Engineer: A single tyrosine stands out at this largely helical site, among acidic and aliphatic side chains. The target is a NifU C-terminal domain-containing protein from the Terrabacteria group, and the binder is a nanobody, numbered sequentially.

Target: MKDKEIEKKINEVLDKIRPYLENDGGSVKFNRYENGVVYVTLVGACAGCPLASSTLEDGIETALVNEIPEVIKVINEN

Starting binder: QVKLQESGGGLVQPGESLTLSCAVSVRLMISLTVGWYRQAPGKQREMVASISSLERTEYLDSVKGRFTVSRDNTKNTVKLQMNSLKPEDTAIYYCNALSRRRGREIHYWGQGTQVTVSS

Analyst: Every structure here, and every gain, loss or tie, is a computational estimate rather than a measurement.

Engineer: The starting binder has no reliable pose, so its CDR3 residue R100 has no known partners. Is R100Y likely to reinforce the interaction?

Analyst: Yes, greatly, by prediction. Y100 lies against target E61, T62, V65 and N66, with a backbone hydrogen bond to T62. Its broad ring probably helps seat the loop on this helix. This becomes the baseline.

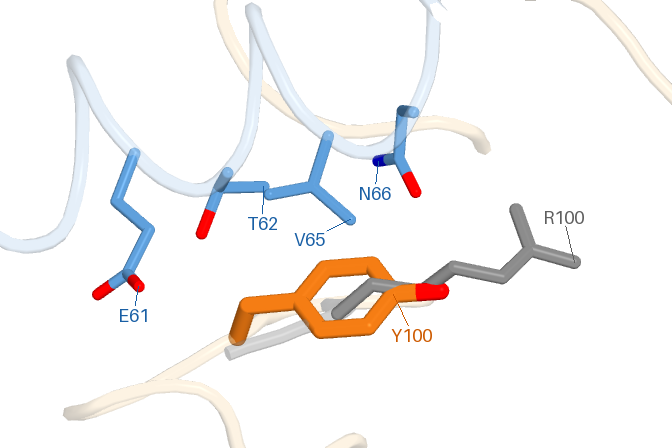
R100Y by target E61, T62, V65 and N66, with the old side chain gray (overlaid on the new pose), the new orange and the target blue. In every panel, a dashed line is a polar contact in that particular model; the description keeps to bonds found in a majority of the models.

Engineer: Binder T33 in CDR1 hydrogen-bonds to target N66, and R102 in CDR3 makes a backbone bond to target E61. Does T33I with R102G weaken or strengthen the grip?

Analyst: It is predicted to weaken it sharply. G102 keeps the backbone bond, but I33, lacking a hydroxyl, only rests against N66. Either substitution could be responsible.

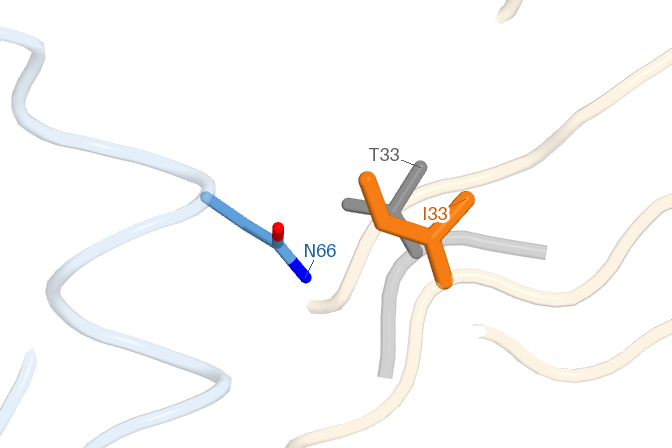
T33I beside target N66.

Engineer: Binder S99 in CDR3 hydrogen-bonds to target T62. Is S99D deleterious?

Analyst: Yes, severely in the model, which finds no dependable pose. A carboxylate may be unwelcome near this acidic helix.

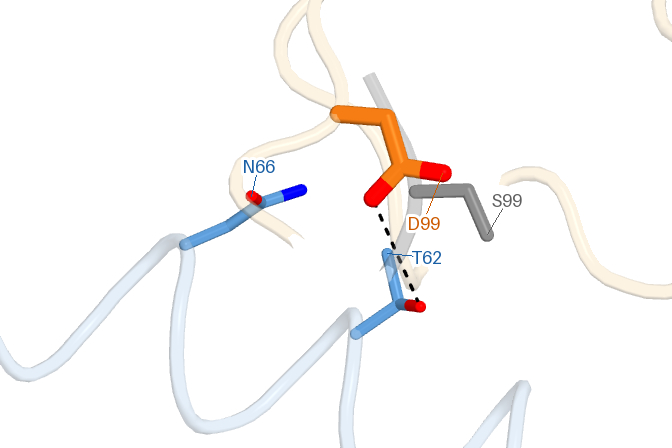
S99D with target T62 and N66.

Engineer: Would S99H, replacing that same partner of T62, reinforce binding?

Analyst: No, it is likely to undermine it badly. H99 meets target D58 instead, and CDR1 loses contacts. Both results suggest this position needs a small hydroxyl.

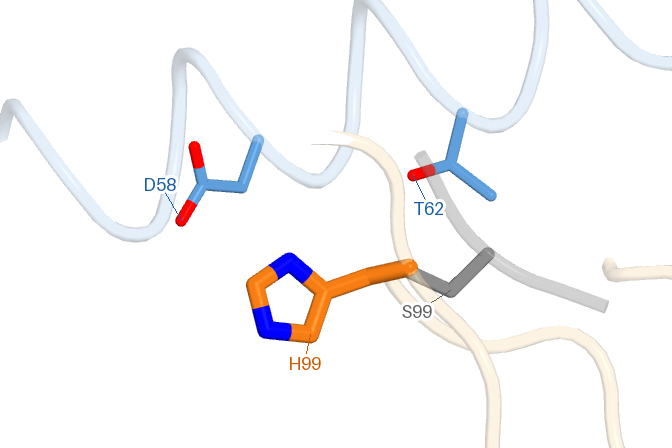
S99H with target D58 and T62.

Engineer: Binder R101 forms a salt bridge with target D58. What does R101G do to the grip?

Analyst: The predicted grip is far weaker, with no trustworthy pose. Lost charge pairing and a floppier CDR3 are both plausible causes.

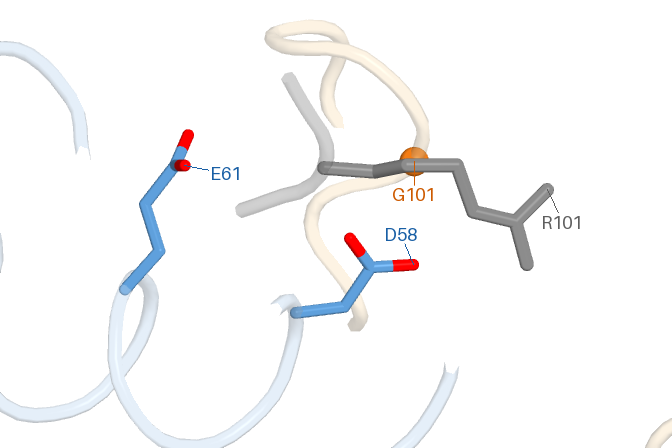
R101G near target D58 and E61.

Engineer: Binder R102 has that backbone bond to target E61. Is R102T alone deleterious?

Analyst: Yes, strongly, by prediction. T102 only grazes E61. Branching may disturb the backbone, or the lost positive charge may matter on this acidic surface.

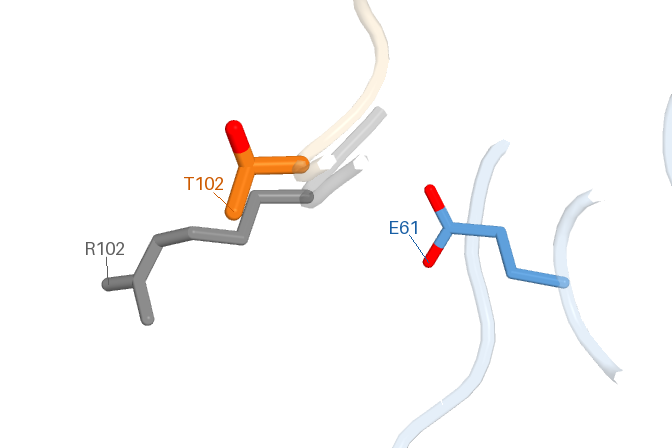
R102T beside target E61.

Engineer: Binder S31 in CDR1 nestles against target G59, T62 and A63, while L54 in CDR2 contacts target E12, K16 and E67. Is S31L with L54Y likely to reinforce the interaction?

Analyst: No, a large loss is expected. Y54 gains hydrogen bonds to the target backbone at E12 and V13, but L31 moves toward target I17 and I60, losing a backbone bond to A63. Crowding is possible, though neither substitution is isolated.

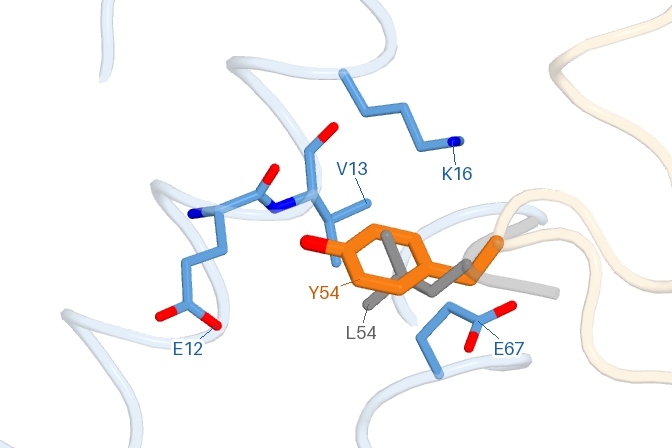
L54Y among target E12, V13, K16 and E67.

Engineer: From those same L54 contacts, does L54M weaken or strengthen the grip?

Analyst: It strengthens the predicted grip. M54 trades target E12 for V13, keeping K16 and the backbone bond to E67. Its flexible chain may reach the hydrophobic valine more easily. M54 joins the baseline.

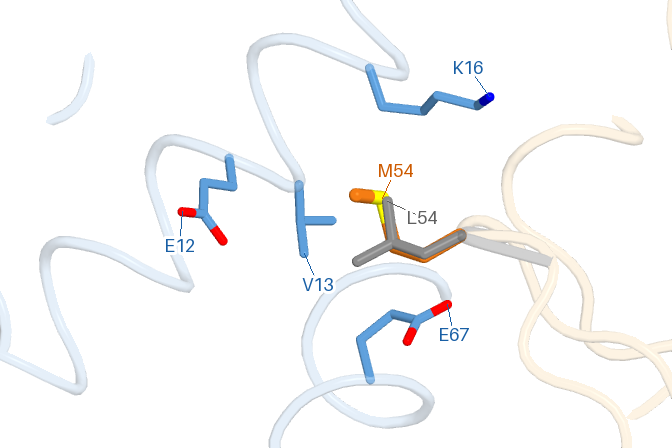
L54M among target E12, V13, K16 and E67.

Engineer: Binder S53 in CDR2 touches target E67 and bonds to it through the backbone. Is S53F deleterious?

Analyst: Yes, markedly, in the model. F53 adds target V13, K16, I17 and A63, but binder I30 loses K16 and I17. The ring seems to displace a neighbor already using that surface.

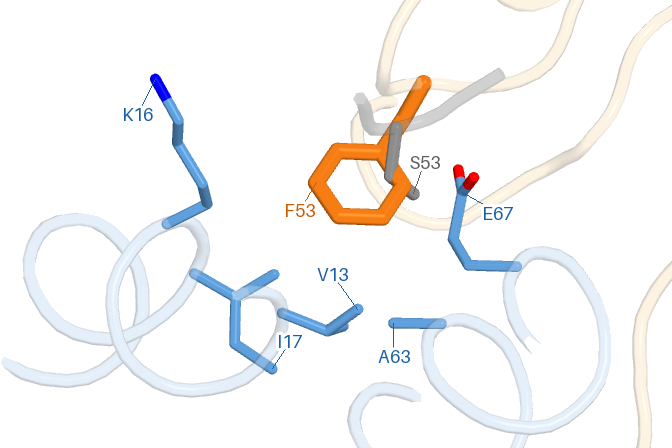
S53F among target V13, K16, I17, A63 and E67.

Engineer: Binder L32 in CDR1 only brushes target T62 and N66. Might L32S reinforce the interaction?

Analyst: No, it likely undermines it greatly. S32 is equally peripheral, yet binder L28 loses target Y20 and L21. The leucine may support the shape of CDR1.

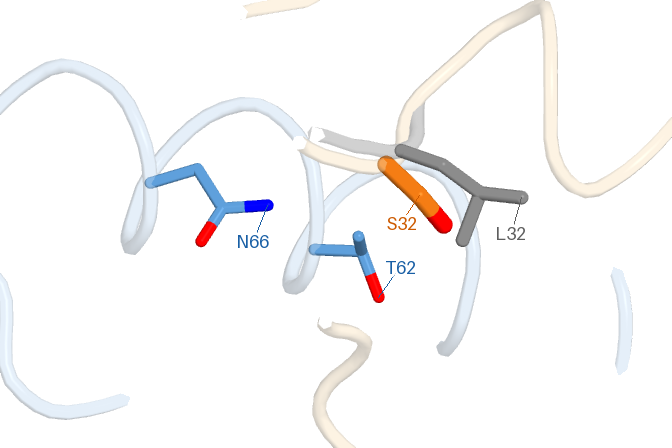
L32S near target T62 and N66.

Engineer: Binder S31 hydrogen-bonds to the backbone of target G59 and A63, and touches T62. Does S31G loosen or tighten the grip?

Analyst: It is expected to loosen it considerably. Of those contacts, only the backbone bond to A63 survives. Serine probably fits the space beside the target's glycine while offering a hydroxyl.

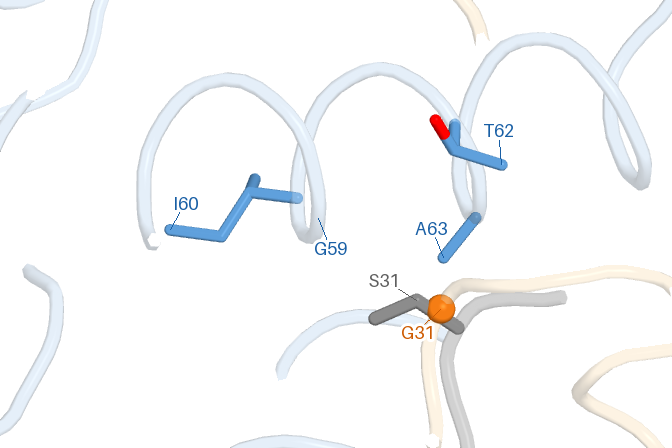
S31G with target G59, I60, T62 and A63.

Engineer: Binder Y100 now covers target T62, V65 and N66. Is Y100A deleterious?

Analyst: Yes, heavily, by prediction. A100 keeps the backbone bond to T62 but lies against only V65, suggesting that the ring's coverage matters.

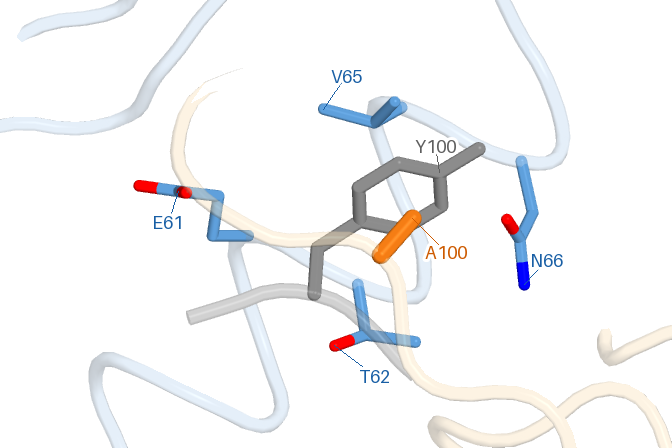
Y100A with target E61, T62, V65 and N66.

Engineer: Binder L28 in CDR1 contacts target Y20, L21 and L56, and S53 bonds to target E67. Is L28F with S53T likely to reinforce the interaction?

Analyst: Yes, likely reinforced, so both enter the baseline. F28 sits against target L21, D24, D58 and G59, while T53 makes only glancing contacts. Binder R27 gains target L51, S54 and T55, perhaps offsetting contacts lost by binder T33, R101 and R102. The credit cannot be divided.

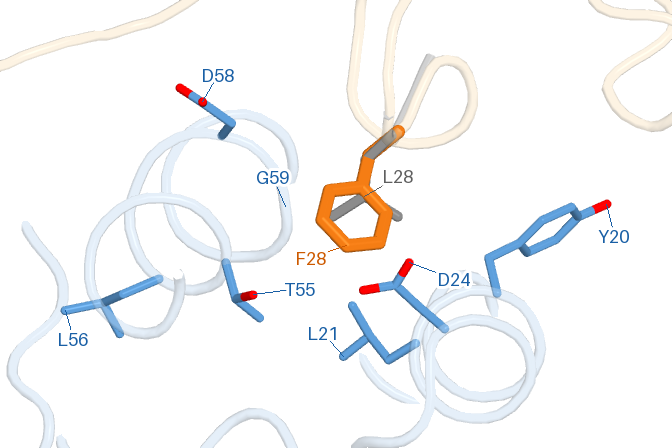
L28F among target Y20, L21, D24, T55, L56, D58 and G59.

Engineer: Binder S52 in CDR2 hydrogen-bonds to target E67. Does S52K weaken or strengthen the grip?

Analyst: Neither, the predicted grip is essentially unchanged. K52 leans on E67 without a salt bridge and bonds to the backbone of target N66, apparently an even trade. The baseline keeps serine.

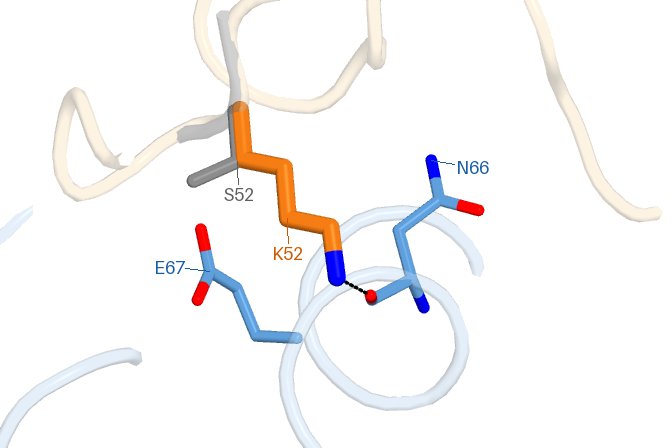
S52K with target N66 and E67.

Engineer: Binder S31 still bonds to target G59, and M54 now touches target E12, V13, K16 and E67. Is S31D with M54I deleterious?

Analyst: Yes, the computed loss is large. The pose shifts, D31 merely touches G59, and I54 loses E12. Aspartate may suit the acidic surroundings poorly, but the pair obscures the cause.

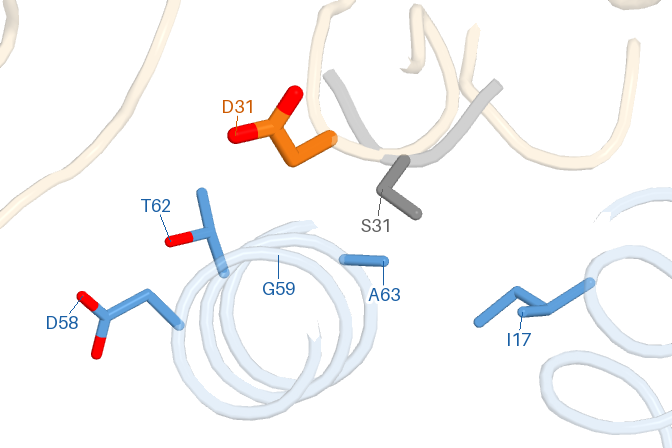
S31D with target I17, D58, G59, T62 and A63.

Engineer: Binder R27 in CDR1 salt-bridges target D24 and hydrogen-bonds to target S54 and T55, while T53 skims target K16, I17, A63 and E67. Would R27I with T53I reinforce binding?

Analyst: No, it is likely much undermined. I53 makes fuller contact, but I27 only grazes T55. Losing arginine's polar network is a plausible, unisolated cause.

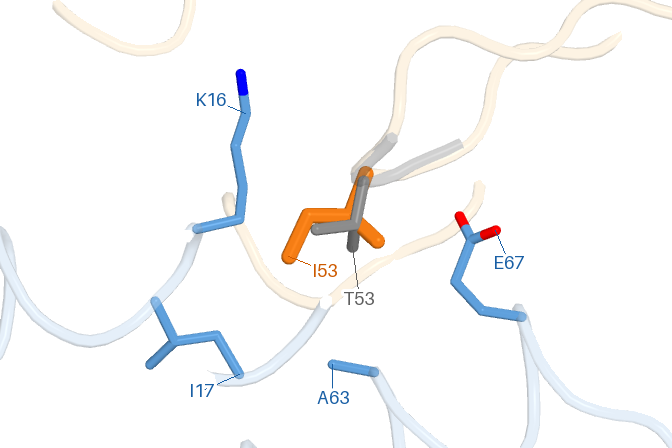
T53I among target K16, I17, A63 and E67.

Engineer: Binder S31 has its bond to target G59, and Y100 covers target E61, T62 and V65. How does S31I with Y100F affect the grip?

Analyst: It weakens the predicted grip substantially. F100 keeps T62 and V65, but I31 cannot make the hydroxyl bond, and binder R27 loses target L51, S54 and T55. That fits a need for serine, without clearing Y100F.

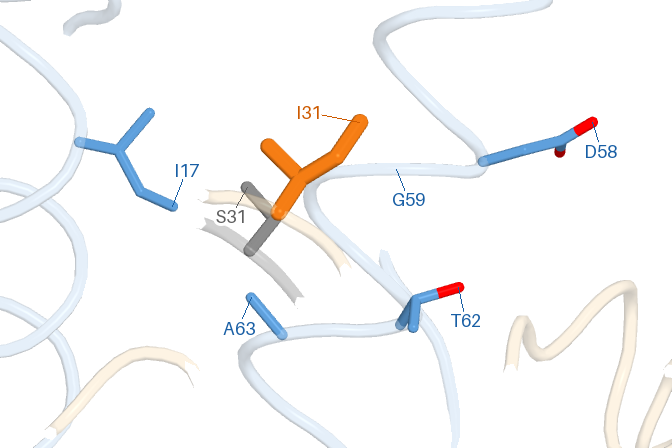
S31I with target I17, D58, G59, T62 and A63.

Engineer: Which design comes out best?

Analyst: The candidate carrying L28F, S53T, L54M and R100Y, which has a confidently modelled interface and is predicted to bind far better than the start.

Final binder: QVKLQESGGGLVQPGESLTLSCAVSVRFMISLTVGWYRQAPGKQREMVASISTMERTEYLDSVKGRFTVSRDNTKNTVKLQMNSLKPEDTAIYYCNALSYRRGREIHYWGQGTQVTVSS

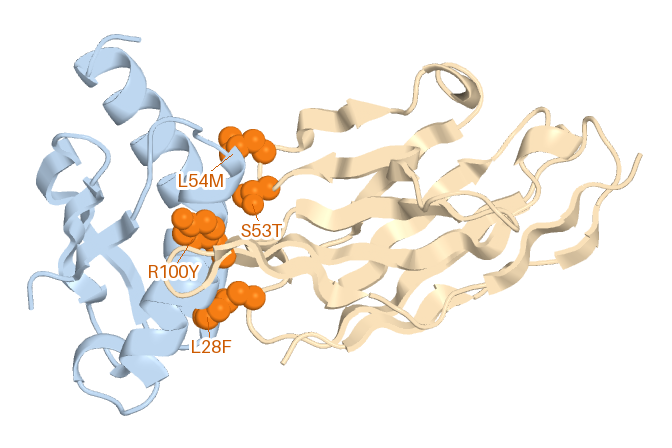
The final complex, with the target pale blue, the binder pale orange and substituted side chains as orange spheres.

Engineer: What does this target want from a binder?

Analyst: The predictions favor a broad ring at binder position 100, over target T62 and V65, and flexible methionine at 54, by target V13. Binder F28, introduced with T53, and I30 cover the patch around target I17, Y20 and L21. Small serines at binder 31 and 99 supply hydrogen bonds to target G59 and T62, while binder R27 and R56 pair with target D24 and E67.

They disfavor a bulky ring at binder 53, aspartate or histidine at 99, and glycine at 31, although 52 tolerates lysine. They also favor keeping binder L32, R101 and R102, even though none is a prominent contact in the final model.